User: An Enterococcus HTH MarR-type domain-containing protein presents helices on which greasy side chains mingle with polar and charged ones. How can an 85-residue minibinder cover such a surface without stranding groups that need water or a partner?

Target: MEKALGTFNMAVFAEIFSLMGNILFEEIGLEDLKLTKMEILELVVISSNEGITMSELAQQIGTSKVQISRSISGLEKAGFVVRKTNGVNRRNVNVYLEDAGKQLFVQKKKQVEDRLNAKTAQMAAEDIQQLSQSLTEAVGILRKYDILRTGNQCEKNTPFD

Starting binder: QDELEAYARFLDALEEWGELDDDMRKIVDEAKRLLDEAKKAEEKGNGDGVDEIEEKLEPLLFELMQSAIKQILKLFNFFFDDDNQ

Here is the predicted structure of the unmutated complex.
């Protein structure tokens, strides 16, 4: 039973997201990348949004510009990203992946896929299909209502998305 | 009570795999404190005390869940969504 029609079941969401975090960081082996979890998340966001500004990156991560500046400096020193100042608007600093940053996840994606396939090998195909469909529907609903865009923008474009 | 345990597991998981800035760390710490107080009030049968604590706890959990949703779904989509292959 849901608590009410217009109320999130916070416990269900909390459980789902703790399980997803555990899968990503403990069972898939993301910790062996020798990067902080924040740095991994930043690289993922940048890889999907090459040229993202530092301000946009901070907003998508949900942290301060100061924290983003620190972690991006580390990634830049490690050769994974490069910052470029916008020639037209010098307040905008855009972040791009270097080749090393692009390659960092190529083999890791395969490792994640292989580990997940091994863990699900004994599941019935219909259960795997149902799980995938349920997760896809949940993500779609979260995107529909602009939950992922946080904070300080977007209500003008999408009152409910 | 099962809901309070789910919240406890969520906060523990967020601390283990999340890189929290100072502000979010403070929110996690306060949420954990309130959660412990709610568990103790429930064990003593103080329903009004649990309700009062939950009113303080819910906005903190909501803010943390928004941050966690963004972090986890970006990673999940990157590793499990075929659009990112």
């Amino acid at each position: 039973m849901e608590k009410a029609l217009g109320t999130f079941n916070m416990a269900v969401f909390a459980e789902i997201f703790s399980l997803m975090g555990n899968i990503l960081f403990e069972e898939i082996g993301l910790e062996d990348l020798k990067l902080t979890k924040m740095e991994i998340l930043e690289l993922v966001v940048i890889s999907s949004n090459e040229g993202i500004t530092m301000s946009e990156l901070a907003q998508q991560i949900g942290t301060s510009k100061v924290q983003i500046s620190r972690s991006i400096s580390g990634l830049e020193k490690a050769g994974f990203v490069v910052r470029k100042t916008n020639g037209v608007n010098r307040r905008n600093v855009n972040v791009y992946l270097e080749d090393a940053g692009k390659q960092l996840f190529v083999q890791k994606k395969k490792q994640v896929e292989d580990r997940l396939n091994a863990k699900t090998a004994q599941m019935a195909a219909e259960d795997i299909q149902q799980l995938s469909q349920s997760l896809t529907e949940a993500v779609g609903i979260l995107r529909k209502y602009d939950i992922l865009r946080t904070g300080n923008q977007c209500e003008k474009n999408t009152p409910f998305d | 009570q099962d809901e309070l345990e789910a919240y406890a597991r969520f906060l523990d998981a967020l601390e283990e795999w999340g890189e929290l800035d100072d502000d979010m760390r403070k929110i996690v710490d306060e949420a954990k404190r309130l959660l412990d107080e709610a568990k103790k009030a429930e064990e003593k049968g103080n329903g009004d005390g649990v309700d009062e604590i939950e009113e303080k706890l819910e906005p903190l959990l909501f803010e943390l869940m928004q941050s966690a949703i963004k972090q986890i779904l970006k990673l999940f989509n990157f590793f499990f969504d075929d659009d990112n292959q």

Reply: We can follow that by comparing each variant with the template, the best binder so far. All structures and binding effects here are computed, and none is measured. The starting binder has no reliable predicted placement on the target.

User: Are Y7N and R9E, in binder helix 1, likely to strengthen binding?

Reply: No, they probably weaken it. An aromatic ring becomes a small amide and a charge is reversed, but neither binder docks convincingly, so contacts offer no explanation. The template stays.

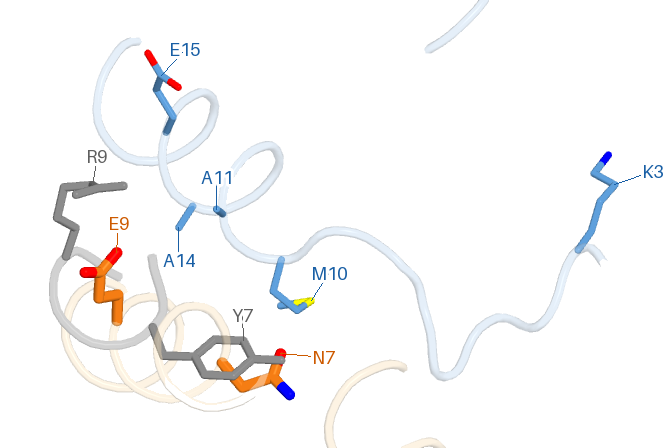
Y7N and R9E near target M10, A11 and E15, with old side chains gray, new ones orange and target residues blue. Here and below, any dashes link polar atoms that lie close in one sampled model; the text goes by what most predictions agree on, which may be fewer bonds.

User: Do L61F and N77G, in helix 3, compromise predicted recognition?

Reply: Yes, it is compromised, and both are dropped. Glycine can destabilize a helix, but with placement still uncertain, the cause is unknown.

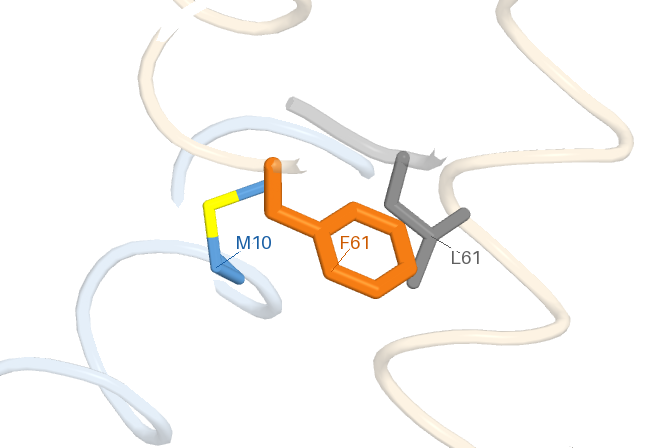
L61F beside target M10.

User: Do I69L and K74I, also in helix 3, reduce predicted affinity?

Reply: No, they raise it, and this becomes the template. A credible complex appears, with L69 against target F17, L142 and L148, and I74 against target L41, V44 and V45. Replacing a charged lysine plausibly suits that greasy patch, though the edits' contributions cannot be separated.

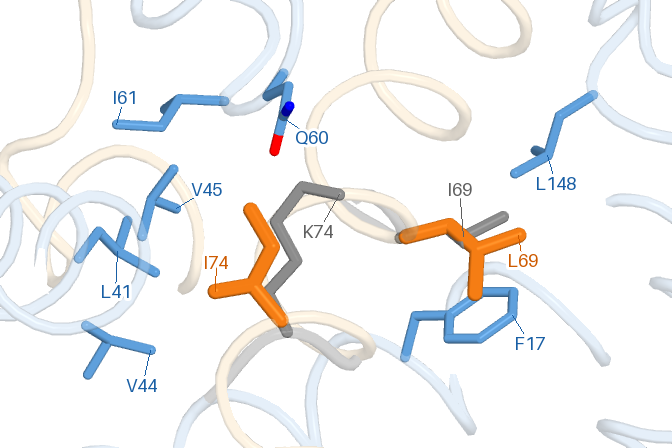
K74I and I69L with target F17, L41, V44 and V45.

User: Are I74L and the tail edit N84D likely to strengthen binding?

Reply: No, they are probably neutral, so the template stands. The binder shifts, and L74 keeps target L41 and V45 while trading V44 for I61. Either hydrophobic shape seems acceptable. Neither residue at 84 holds a lasting contact.

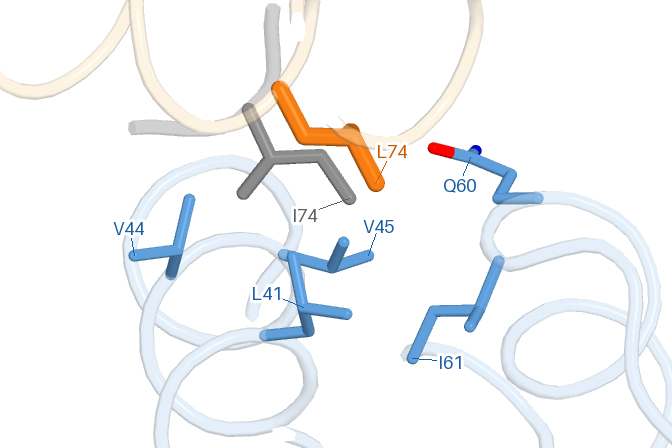
I74L among target L41, V44, V45 and I61.

User: Do E3R in helix 1 and E58L in helix 3 compromise predicted recognition?

Reply: No, it improves, and both are carried forward. The glutamates lay against target A11 and M10, respectively, whereas neither replacement has a steady partner. The benefit may be indirect: the binder repositions, bringing its A68 onto target F17, its Q71 onto target I61 and its K70 into a hydrogen bond with the target Q59 backbone.

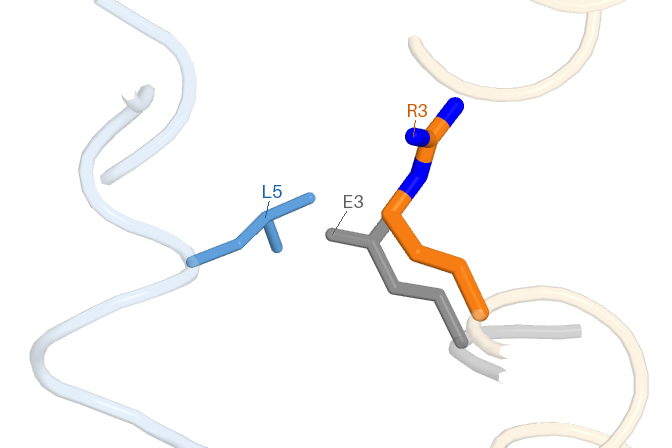
E3R near target L5, with the old binder laid onto the new pose.

User: Do W17N in helix 1 and F78Y in helix 3 reduce predicted affinity?

Reply: Yes, they reduce it, and the template stays. Compared with tryptophan, N17 keeps target F17 and a backbone hydrogen bond to K37 but loses packing against F25 and K37, which may be costly here. Y78 meets the same target V44, F105 and K109 as phenylalanine.

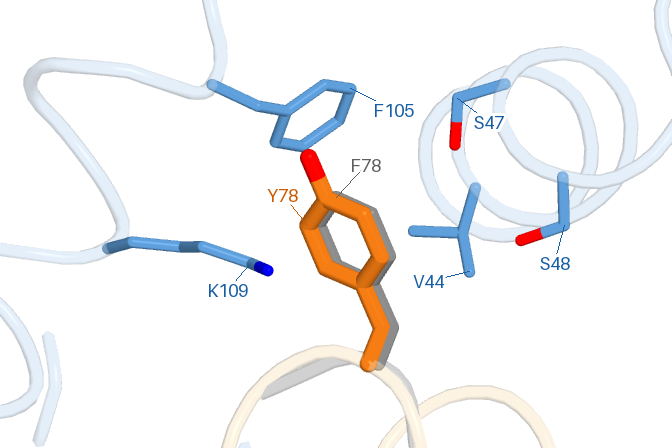
F78Y with target V44, S47, F105 and K109.

User: Is F78Y likely to strengthen binding alongside the loop edit E19P and I72M in helix 3?

Reply: Yes, likely, and all three enter the template. P19 adds target L41 to the glutamate's K37 and M38 contacts. Flexible M72 retains target F17, M20 and L24 and reaches G21. The Y78 hydroxyl now hydrogen-bonds to target S47. Each fit looks reasonable, but the credit belongs to the combination.

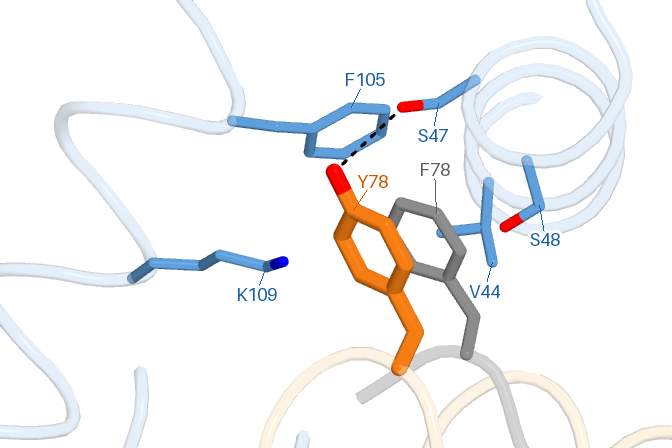
F78Y with target V44, S47, S48 and F105.

User: Do L14I in helix 1 and the loop edit D21G compromise predicted recognition?

Reply: Yes, it suffers, so neither is kept. Both residues at 14 touch target F17. Aspartate 21, however, hydrogen-bonds to target T63 and rests on Q67, which glycine only grazes. Losing that polar anchor is the more visible suspect.

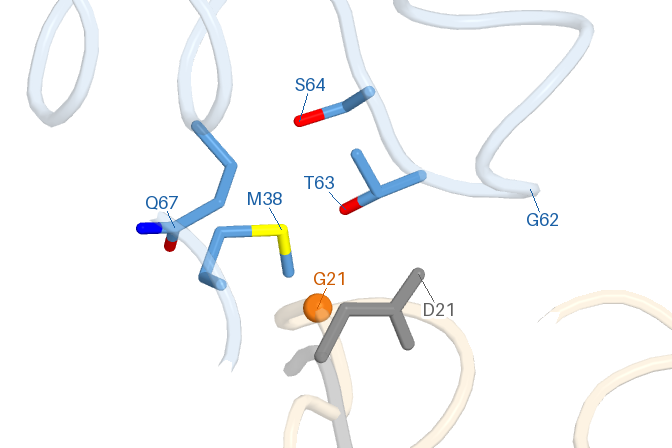
D21G beside target M38, T63 and Q67.

User: Do R9M in helix 1 and F62H in helix 3 reduce predicted affinity?

Reply: Yes, they lower it, leaving the template unchanged. M9 settles against target A11, which arginine only brushed, but the more polar H62 gives up phenylalanine's contacts with target L5 and F8. Binder Y78 also loses its bond to target S47. These losses may outweigh the gain.

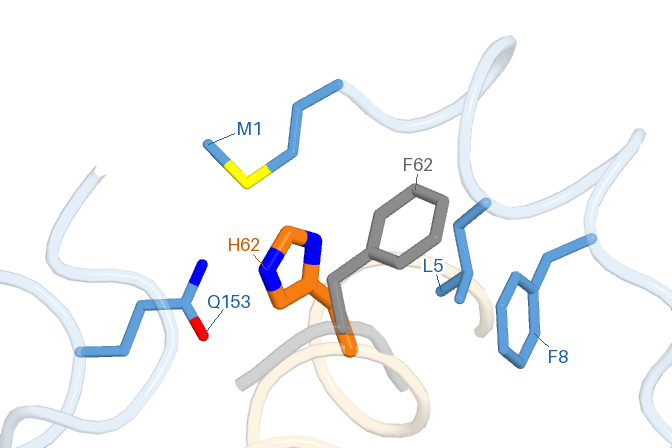
F62H near target L5 and F8.

User: Are A6G in helix 1 and F79M in helix 3 likely to strengthen binding?

Reply: No, they probably weaken it greatly, and both are discarded. Glycine lacks the methyl that met target A11. F79 lies against target L30, F105, K108 and K109, whereas methionine moves to L24, V112 and L116. Binder L75 also loses target I40 and V44, suggesting that the ring supports neighboring packing.

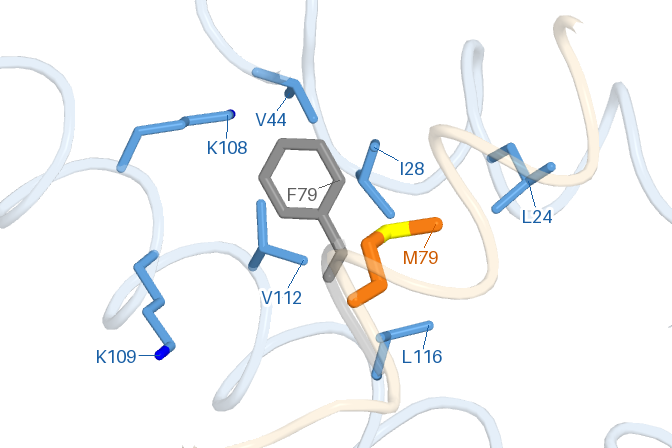
F79M among target L24, K108, K109, V112 and L116.

User: Do G18V in the loop and D83P in the tail compromise predicted recognition?

Reply: No, it improves, giving a new template. Valine supplies a nonpolar side chain against target F17, which glycine scarcely reached, and binder F10 joins it on that ring. Position 83 has no stable contact before or after, so any contribution from it is unexplained.

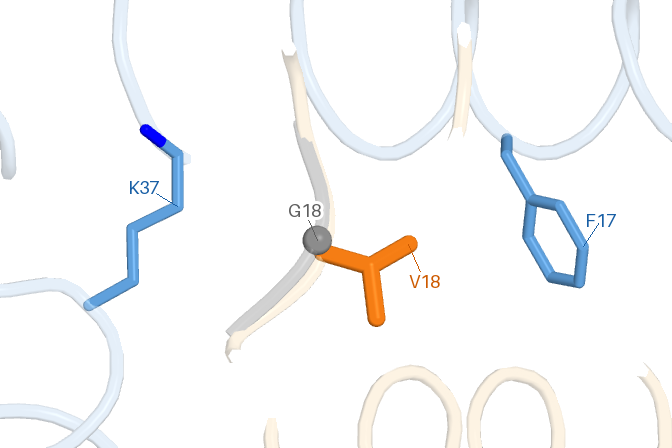
G18V with target F17 and K37.

User: Does W17N reduce predicted affinity when paired with Q71H in helix 3?

Reply: No, the pair raises it and is carried forward. H71 keeps glutamine's contact with target L41 and adds packing and a hydrogen bond to I61, the latter through the target's backbone. N17 retains target F17 and G21 but sheds S18, N22 and E26. Since W17N earlier appears in a weaker variant, its effect may depend on context, or histidine may compensate.

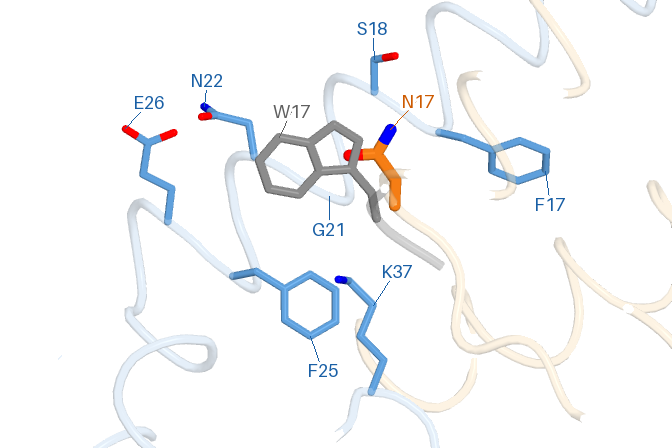
W17N near target F17, G21, N22 and E26.

User: Are V18K in the loop and F80Y in helix 3 likely to strengthen binding?

Reply: No, they probably weaken it sharply, and the template stays. K18 still touches target F17, but binder F10 and L14 lose that ring. Y80 keeps target V112 and exchanges I23 and I28 for L116. A charge and a hydroxyl may each sit poorly in such nonpolar surroundings.

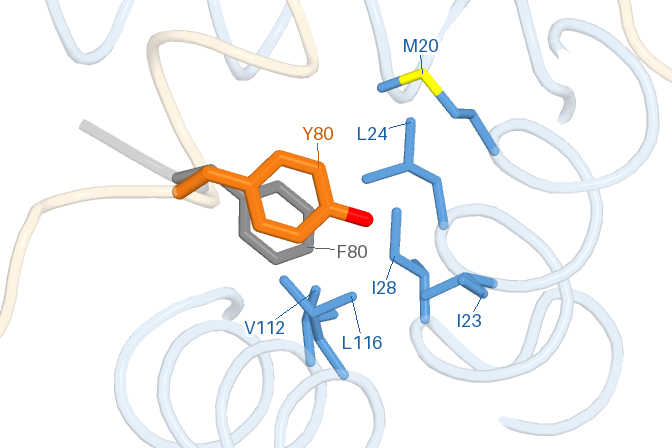
F80Y among target I23, I28, V112 and L116.

User: Do P19Q in the loop and K70L in helix 3 compromise predicted recognition?

Reply: Yes, severely, so neither is adopted. Q19 keeps target K37 and M38 but loses L41. Lysine 70 hydrogen-bonds to the target Q60 backbone and leans on I61, while leucine cannot make that bond and hardly reaches either. This spot seems to need length and a polar tip.

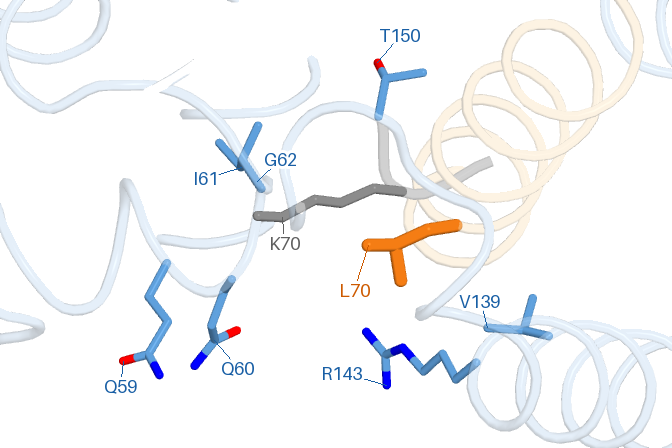
K70L near target Q60 and I61.

User: Do L14F in helix 1 and L75Q in helix 3 reduce predicted affinity?

Reply: Yes, greatly, and the template stands. The binder shifts, and bulkier F14 only skims target F17. L75 nestles among target L24, I40, L41 and V44, whereas glutamine keeps just L24 and picks up F25. An amide is probably ill suited to that hydrocarbon pocket.

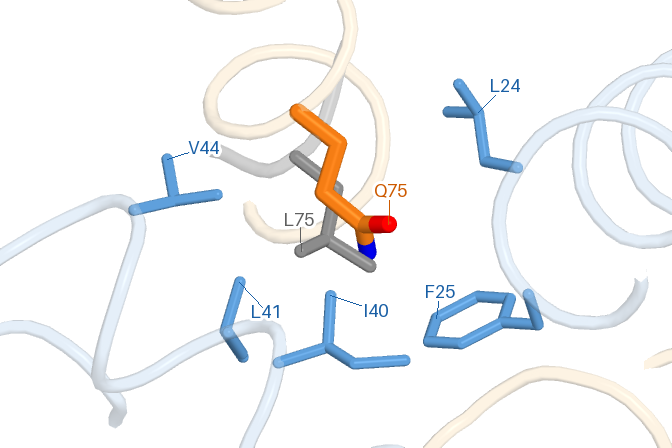
L75Q with target L24, F25, I40, L41 and V44.

User: Which design comes out best overall?

Reply: The template completed by W17N and Q71H, which also carries E3R, G18V, E19P, E58L, I69L, I72M, K74I, F78Y and D83P. It is predicted to bind far better than the start, with a confidently modelled interface.

Final binder: QDRLEAYARFLDALEENVPLDDDMRKIVDEAKRLLDEAKKAEEKGNGDGVDEIEEKLLPLLFELMQSALKHMLILFNYFFDDPNQ

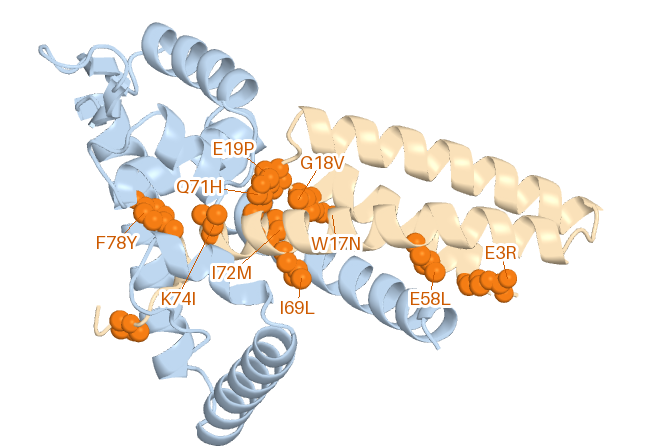
The whole final complex, with the target pale blue, the binder pale orange and side chains that differ from the start as orange spheres.

User: What does this target want from a binder?

Reply: The predictions favor a hydrophobic core led by binder helix 3: isoleucine or leucine at 74 against target L41 and V45, leucine at 75, and aromatic rings at 78 to 80. Tyrosine fits at 78 beside target S47, while phenylalanine is favored at 79 and 80. Binder F10, L14, V18, L69 and M72 gather around target F17, and P19 covers target M38 and L41.

Polar groups are favored where they find partners: binder D21 with target T63, and binder K70 and H71 with the backbone of target Q60 and I61.

The predictions argue against polar or charged groups at 18, 75 and 80, losing the ring at 79, and stripping the hydrogen-bonding side chains from 21 and 70. Because edits come in combinations, each single-position preference remains an inference.